# Side-chain changes in a minibinder for V-type ATP synthase subunit F

The target is subunit F of V-type ATP synthase, part of the central stalk of this rotary enzyme. The site is a largely hydrophobic stretch of β-strands, bordered by helices and loops.

Target sequence: MSIAVIGPSSFVTCFELIGASGYEEHEEGAVVATLTRLVNEGDFKLIVIPERYAGATRPVREEVMKRGRITPIFALIPDLTMETGMRMEELQAVVSLAIGTRLEL

The starting design, a helical minibinder of 93 residues: SKELKDGSVDSLKILKNMFGENKEIVEVLDELIKKIEKEDSPEKIIQLYLDSEKELEDLAKTSKQPSLVMLAASFLKSFGEQFAYLAKKKANN

This is the structural model for those sequences.
């Protein structure tokens, strides 16, 4: 599995449908701890993190990037259900994208 | 450098697969990949990321799937910022 996602349940669920490995966390400290574990123990090419945790996760992300390695790449994505105002109907579009590939339902 | 470009291309291919059912998004990503492969200047590659992010943001205004297109734009924004960070770190060394 090359994609991990960390965040609250709704955020994680969106990306699990497209085959990401989900790591449900609800607190800043837990997100940082899980990210640290994933970068040290995992073999992910892409790690998706809610954008609101950009500040807290920056030291871990910068340490990885200072190693000169291209992976993992970090994607900082607005929280779809808490701060972005995204409508629930728009979550259906993300699920439809995921169903068009090799996803189990 | 070649390593940064290869990493950018690899990331964008992951994104193409993620959004593979939306032809408008895939077309933007394909063109971005082609342009990055031909470009040697980090500053110009950063601009290519910015242009493609803007293109997706504009596309979202008329798309039947505006949130999906904006999600793709958010990924491009993040990838471009990471590229810029890495390019500036190498330039300062």
């Amino acid at each position: 599995m090359s994609i991990a996602v960390i965040g609250p349940s709704s955020f994680v669920t969106c990306f699990e449908l497209i085959g990401a490995s989900g790591y449900e966390e609800h607190e800043e400290g837990a997100v940082v701890a899980t990210l640290t574990r994933l970068v040290n123990e995992g073999d992910f090419k892409l790690i998706v993190i809610p954008e609101r945790y950009a500040g807290a996760t920056r030291p871990v992300r910068e340490e990885v990037m200072k190693r000169g390695r291209i992976t993992p790449i970090f994607a900082l994505i607005p929280d779809l259900t808490m701060e972005t105002g995204m409508r629930m109907e728009e979550l259906q579009a993300v699920v439809s994208l995921a169903i068009g590939t090799r996803l189990e339902l | 450098s070649k390593e940064l470009k290869d990493g950018s291309v690899d990331s964008l291919k992951i994104l193409k697969n993620m959004f593979g059912e939306n032809k408008e998004i895939v077309e933007v990503l394909d063109e971005l990949i082609k342009k990055i492969e031909k470009e040697d200047s980090p500053e110009k590659i950063i601009q290519l990321y910015l242009d493609s992010e803007k293109e997706l943001e504009d596309l979202a205004k008329t798309s039947k799937q505006p949130s999906l297109v904006m999600l793709a734009a958010s990924f491009l924004k993040s990838f471009g910022e990471q590229f810029a960070y890495l390019a500036k770190k190498k330039a300062n060394n």

The binder meets the site with helices 1 and 4. Each outcome rests on a computed assessment of a predicted structure, and nothing here is measured. Each variant is made from, and compared with, the best design so far, called the parent. Residues belong to the binder unless assigned to the target.

## Glutamine in place of Met18, phenylalanine in place of Leu71

Met18 rests on target Ile18, and Leu71 on target Val94. What happens when the first turns polar and the second aromatic?

The variant is predicted to bind far worse, and no reliable placement on the target emerges. Lost hydrophobic contact or crowding by the ring could be responsible.

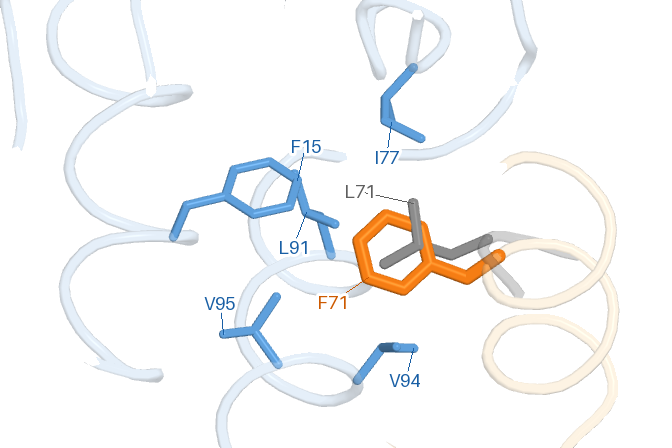
Phenylalanine in place of Leu71, with the old side chain gray, the new one orange, and target residues, including Ile77 and Val94, blue. These views use one predicted model apiece and draw its polar contacts as dashes; only those that persist from model to model count as bonds in the text.

## Isoleucine in place of Leu68

Leu68, on helix 4, lies against target Val94. Does its branching pattern matter?

Predicted binding is about the same, and the parent stays. Isoleucine keeps that contact and adds target Ala98, while Met18 reaches target Ile99 and Ser67 meets target Met86. The extra contacts bring no evident benefit.

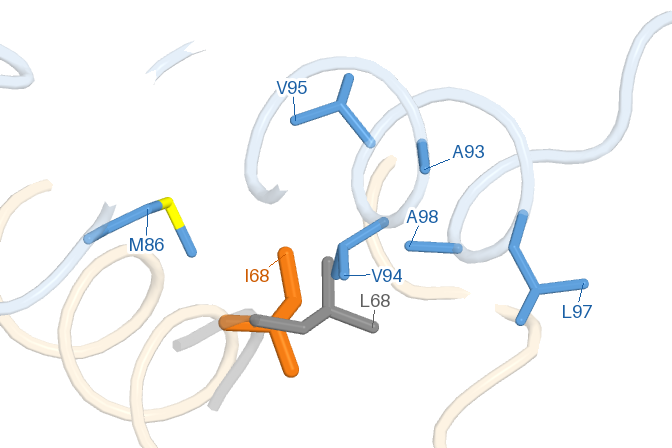
Isoleucine in place of Leu68, near target Val94, Leu97 and Ala98.

## Threonine in place of Ile14

On helix 1, Ile14 touches target Ile3 and Lys45. How does a smaller, more polar residue fare?

The variant is predicted to bind about as well, and is not kept. Threonine only grazes those residues, but new contacts may compensate: Asp10 forms a salt bridge with target Lys45, Gln82 hydrogen-bonds to the backbone of target Pro72, and Lys89 meets target Lys66.

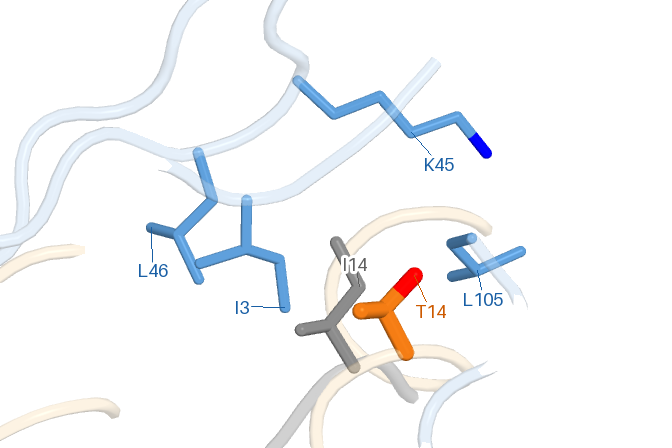
Threonine in place of Ile14, near target Ile3 and Lys45.

## Phenylalanine in place of Gly7, methionine in place of Gln82

Gly7 brushes target Ile70 and Ile73. Gln82 lies against target Met65 and Ile73 and hydrogen-bonds to the backbone of target Phe74. What if both become hydrophobic?

This variant is predicted to bind much worse. The ring settles on target Ile70, and methionine keeps glutamine's packing partners but loses the hydrogen bond. That loss is a plausible cause, though the added bulk at position 7 may also contribute.

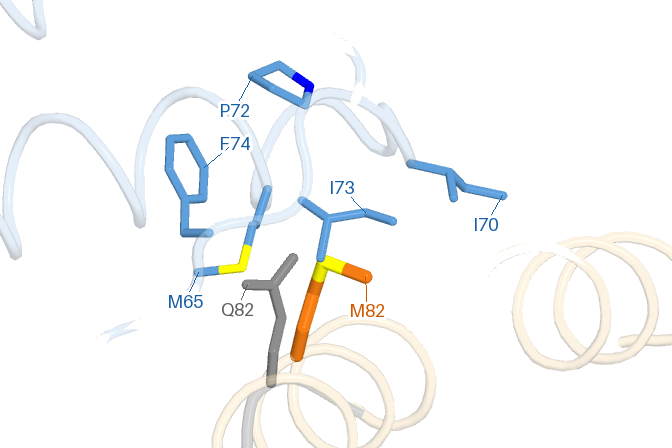
Methionine in place of Gln82, near target Met65, Ile73 and Phe74.

## Tryptophan in place of Leu86

Leu86, late in helix 4, sits on target Met65. What does a much larger side chain do here?

Predicted binding hardly moves, so leucine stays. Tryptophan holds on to target Met65 and extends to Gly68 in the adjoining target loop, which suggests room for bulk but little reward for it.

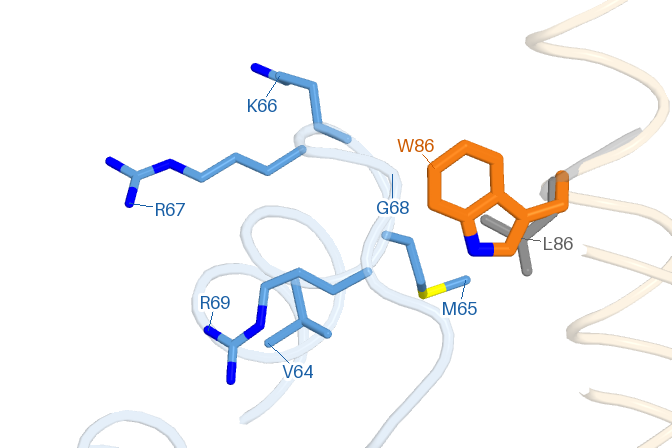
Tryptophan in place of Leu86, near target Met65 and Gly68.

## Leucine in place of Glu3, serine in place of Phe75

Glu3 skims target Ile70, while Phe75 nestles among target Phe15, Val48, Ala75 and Ile77. How does the binder respond to changing both?

It is predicted to bind far worse, with no dependable model of the complex. Serine probably leaves the hydrophobic pocket unfilled, although the effect of Leu3 cannot be separated out.

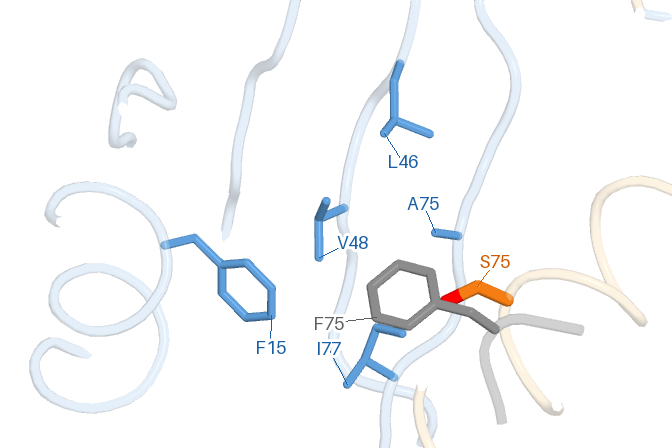
Serine in place of Phe75, near target Phe15, Val48, Ala75 and Ile77.

## Proline in place of Phe75

What if only Phe75 changes, offering proline to that same pocket?

Predicted binding is again far worse. The binder shifts, and proline touches only target Ala75. Ser78 loses its contact with that alanine and its hydrogen bond to the backbone of target Leu76, though Tyr85 gains target Lys66. Proline is small and lacks a backbone NH, so it likely both vacates the pocket and distorts helix 4.

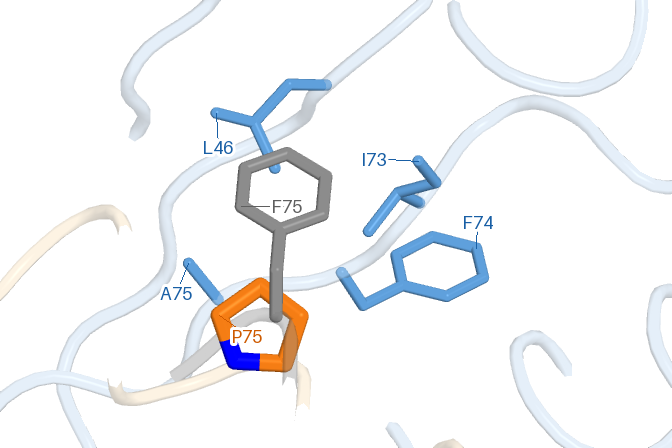
Proline in place of Phe75, near target Leu46, Ile73 and Ala75, with the parent overlaid on the variant's pose.

## Tyrosine in place of Leu68

How does an aromatic ring compare with Leu68 against target Val94?

The two designs are predicted to bind similarly, and the parent stands. Tyrosine spans target Leu91 and Val94, and Gln82 adds a hydrogen bond to the backbone of target Pro72. Taken with isoleucine, this suggests that the position accepts varied shapes.

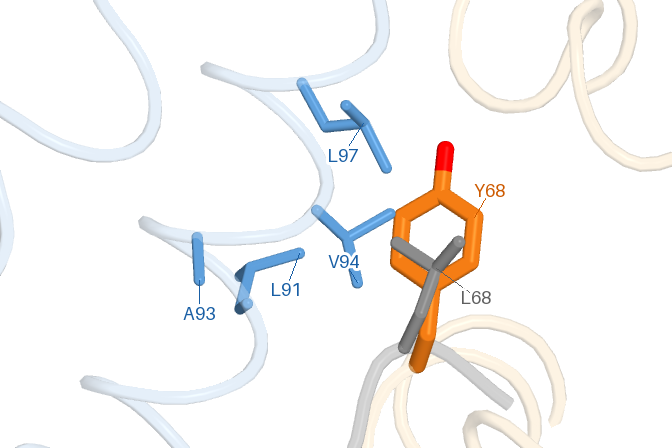
Tyrosine in place of Leu68, near target Leu91 and Val94.

## Tyrosine in place of Phe75, arginine in place of Lys89

Phe75 fills the pocket by target Phe15 and Val48, and Lys89 just reaches target Lys66. What comes of giving each a close chemical relative?

The result is predicted to bind far worse, and its position on the target is uncertain. Tyrosine's hydroxyl may be costly to bury among nonpolar side chains, but arginine could share the blame.

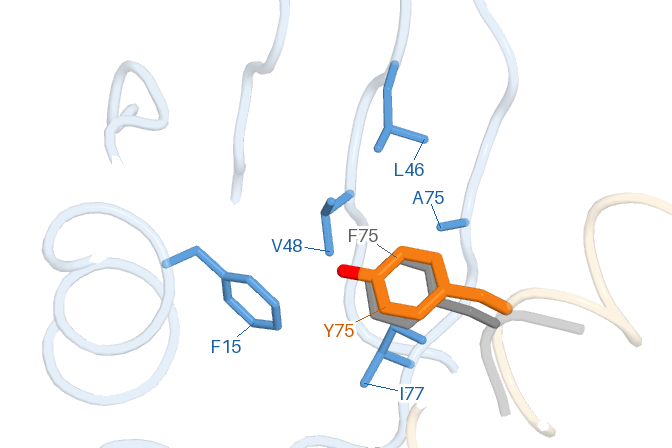
Tyrosine in place of Phe75, near target Phe15, Val48 and Ile77.

## Glutamate in place of Ser67

Ser67 makes glancing contact with target Met86. What is the effect of a negative charge here?

There is little difference in predicted binding, and serine is retained. Glutamate lands near the like-charged target Glu90, while Glu21 meets target Ala98 and Lys89 meets target Lys66. Any repulsion may be mild, or offset by these contacts.

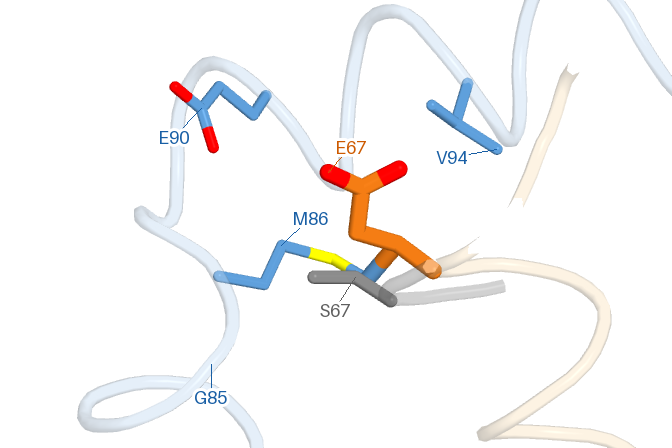
Glutamate in place of Ser67, near target Met86 and Glu90.

## Alanine in place of Ile14

What follows when Ile14, lying against target Ile3 and Lys45, is trimmed to a methyl group?

This variant is predicted to bind worse. Alanine has no lasting contact with the target, and the binder moves. Gln82 now hydrogen-bonds to the backbone of target Pro72, and Lys89 to that of target Lys66. Since threonine is tolerated, the position seems to need some bulk more than strict hydrophobicity.

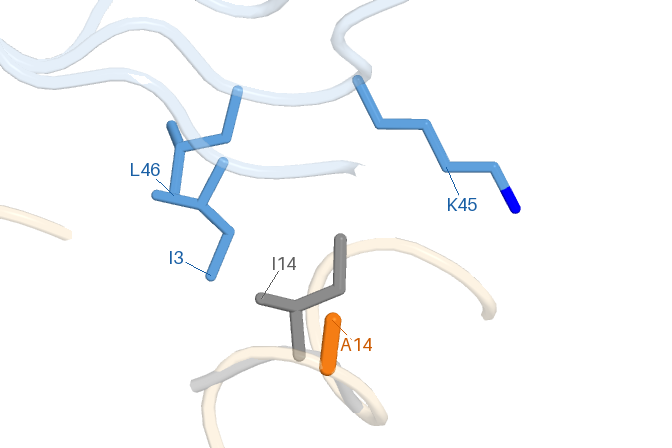
Alanine in place of Ile14, near target Ile3, Lys45 and Leu46.

## Glutamine in place of Tyr85

Tyr85 lies across Glu62 and Met65 of a target helix. What happens when its ring gives way to a flexible amide?

Predicted binding stays roughly level, and the parent is kept. Glutamine still touches target Met65 but not Glu62, which suggests that the contact with that glutamate contributes little.

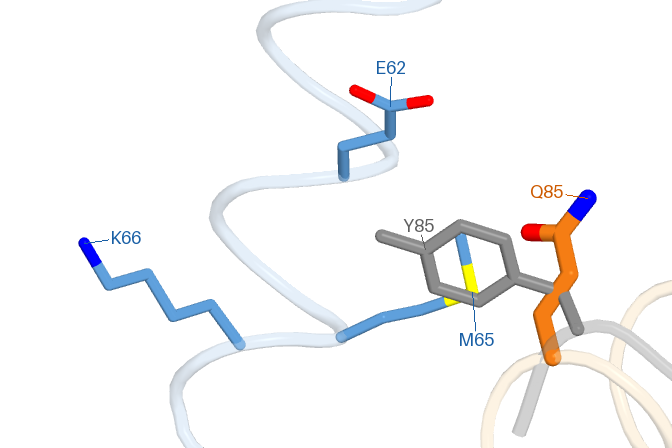
Glutamine in place of Tyr85, near target Glu62, Met65 and Lys66.

## Glutamate in place of Met18

Met18 leans on Ile18 in a target helix. How does an acidic side chain of similar length do?

Glutamate makes predicted binding far worse. It leaves target Ile18 and touches target Ile3 instead. A carboxylate is probably hard to accommodate in such hydrophobic surroundings, where it must shed water.

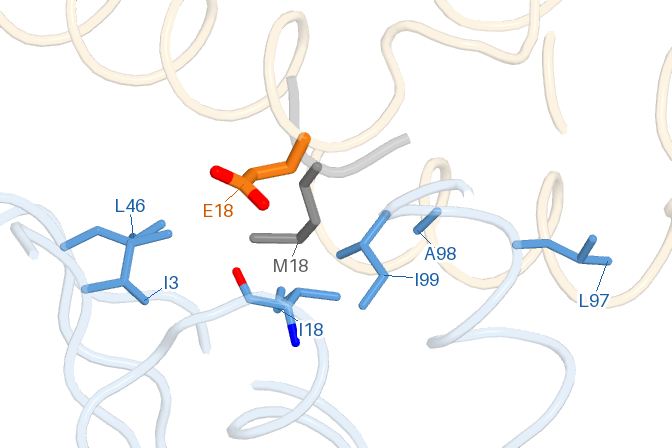
Glutamate in place of Met18, near target Ile3, Ile18 and Leu46.

## Isoleucine in place of Ser78

Ser78 sits against target Ala75 and hydrogen-bonds to the backbone of target Leu76. What does a branched, nonpolar side chain do there?

The variant is predicted to bind much worse, and the binder cannot be placed with confidence. Isoleucine has no hydroxyl for the hydrogen bond, and its bulk may push helix 4 away from the target strand.

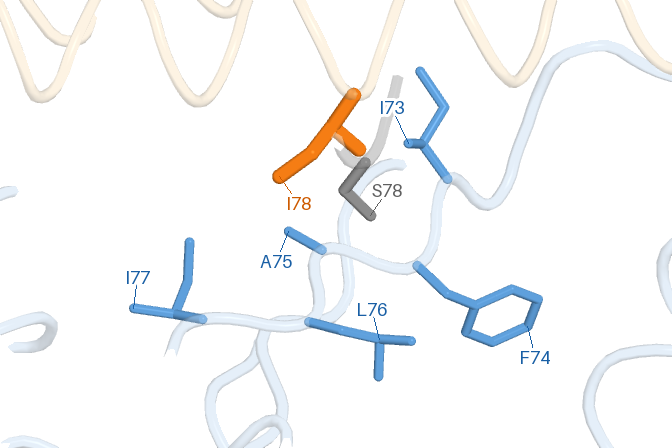
Isoleucine in place of Ser78, near target Ala75 and Leu76.

## Arginine in place of Met70, tyrosine in place of Lys90

Neither Met70 nor Lys90, both on helix 4, touches the target consistently. What comes of replacing the two together?

This variant is predicted to bind better and becomes the parent, with both changes carried forward. Tyr90 rests on target Gly68 and hydrogen-bonds to its backbone, while Arg70 finds no regular partner. In addition, Gln82 bonds to the backbone of target Pro72, Tyr85 meets target Lys66, and Leu86 reaches target Gly68. Glycine leaves its backbone open to approach, so tyrosine may fasten the end of the helix to this loop, but neither change is tested alone.

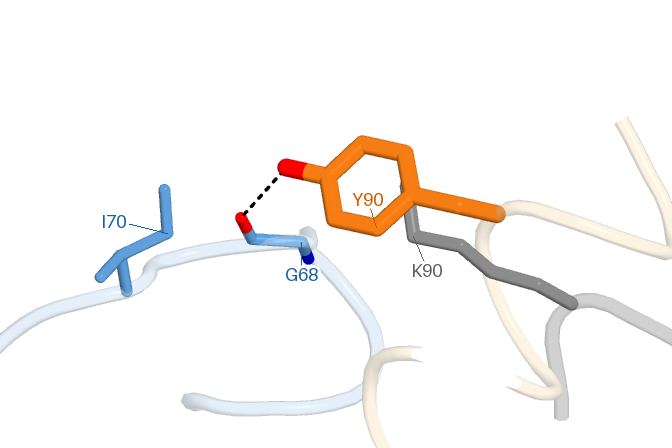
Tyrosine in place of Lys90, near target Gly68 and Ile70.

## Lysine in place of Ser78

How does a long, positively charged side chain compare with Ser78, next to target Ala75 and the backbone of target Leu76?

Predicted binding is far worse than the new parent's, and no trustworthy arrangement of the complex appears. Lysine and isoleucine differ in chemistry but are both larger than serine, so limited room is a likely common cause.

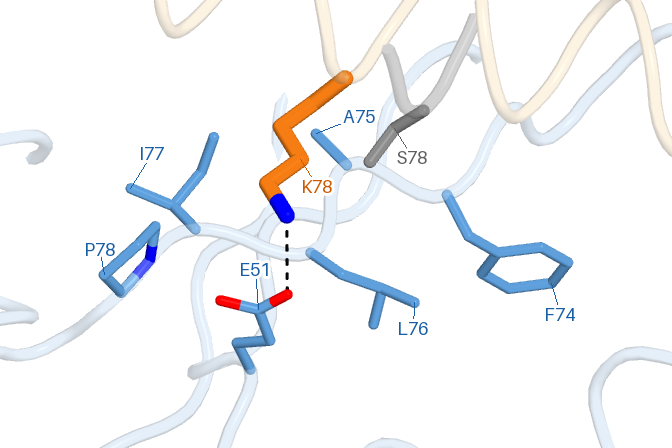
Lysine in place of Ser78, near target Glu51, Ala75 and Leu76.

## Valine in place of Met18, phenylalanine in place of Gln82

Met18 touches target Ile18. Gln82 lies on target Met65 and Ile73 and bonds to the backbone of target Pro72 and Phe74. What if the first is shortened and the second made aromatic?

The variant is predicted to bind far worse. Both new residues keep the old packing partners, but the hydrogen bonds vanish and the binder shifts. Leu68 parts from target Leu97, Tyr85 from target Lys66, and Leu86 from target Gly68. The missing amide is a plausible reason, though valine may also play a part.

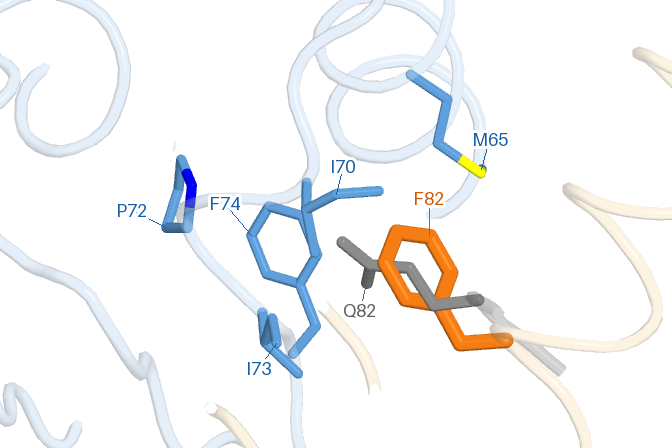
Phenylalanine in place of Gln82, near target Met65, Pro72, Ile73 and Phe74.

## Valine in place of Lys89

In the current parent, Lys89 lies against target Lys66. How does a short, uncharged side chain fare?

With valine the design is predicted to bind better, and it takes over as the parent. Val89 keeps the contact with target Lys66, and Tyr85 gains one with target Glu62. The change probably relieves repulsion between two positive charges while offering a nonpolar surface to the target lysine's hydrocarbon stem.

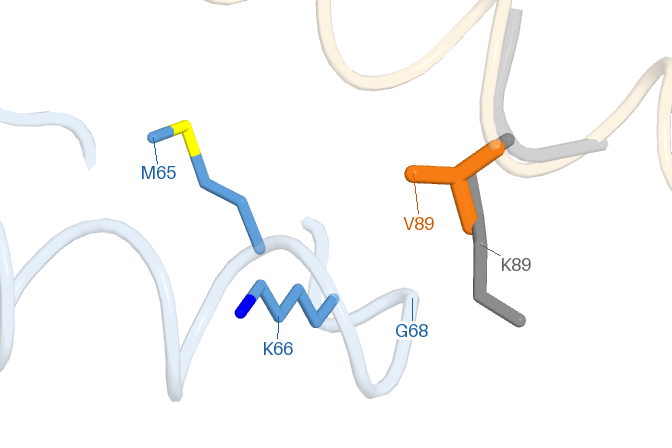
Valine in place of Lys89, near target Met65, Lys66 and Gly68.

## Valine in place of Gln82, phenylalanine in place of Tyr90

Gln82 hydrogen-bonds to the target backbone at Pro72 and Phe74. Tyr90 does so at target Gly68 and also touches target Ile70. What happens when both lose their polar groups?

Predicted binding is much worse, and the parent stays. Val82 still touches target Met65 and Ile73, and Phe90 keeps target Gly68 but not Ile70. All those hydrogen bonds disappear, the binder moves, and Val89 leaves target Lys66. Packing alone seems insufficient, although the share due to each change is unknown.

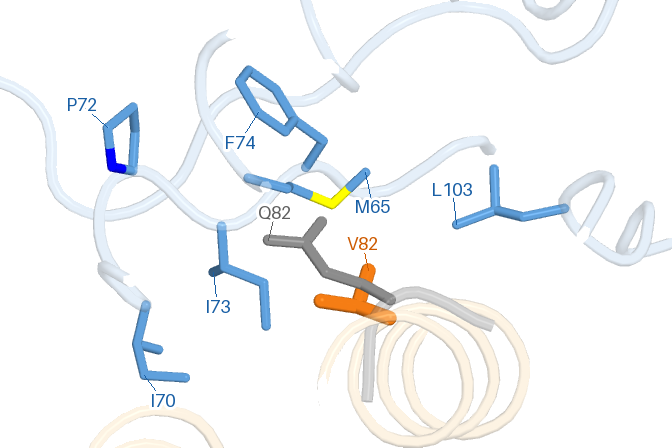
Valine in place of Gln82, near target Met65, Pro72, Ile73 and Phe74.

## What this target wants from a binder

The best design has arginine in place of Met70, valine in place of Lys89 and tyrosine in place of Lys90. It is predicted to bind far better than the start, with a confidently modelled interface.

Its sequence: SKELKDGSVDSLKILKNMFGENKEIVEVLDELIKKIEKEDSPEKIIQLYLDSEKELEDLAKTSKQPSLVRLAASFLKSFGEQFAYLAKVYANN

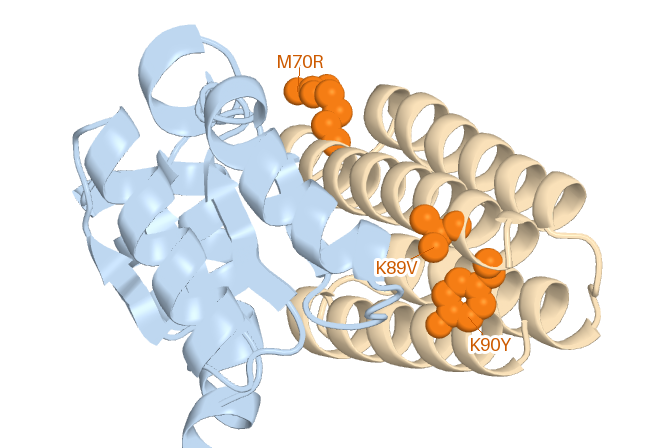
The whole final complex, with the target pale blue, the binder pale orange, and side chains that differ from the start as orange spheres.

The predictions favor a helix laid closely along the target strand that runs from Ile73 to Ile77. Phenylalanine at binder position 75 fills the hydrophobic pocket, and Phe79, never varied here, covers target Leu46 and Ile73. A small serine at 78 and a glutamine at 82 hydrogen-bond to the target backbone, though Gln82 is only ever replaced alongside another residue. On helix 1, the predictions favor methionine at 18 and something larger than alanine at 14.

The predicted gains come with an uncharged valine at 89, facing target Lys66, and with the pairing of Arg70 and Tyr90, of which only the tyrosine holds on to the target. Positions 67, 68, 85 and 86 tolerate the substitutes tried, without benefit. The changes to avoid are proline or a polar group at 75, bulk at 78, a negative charge at 18, and probably any side chain at 82 that cannot hydrogen-bond.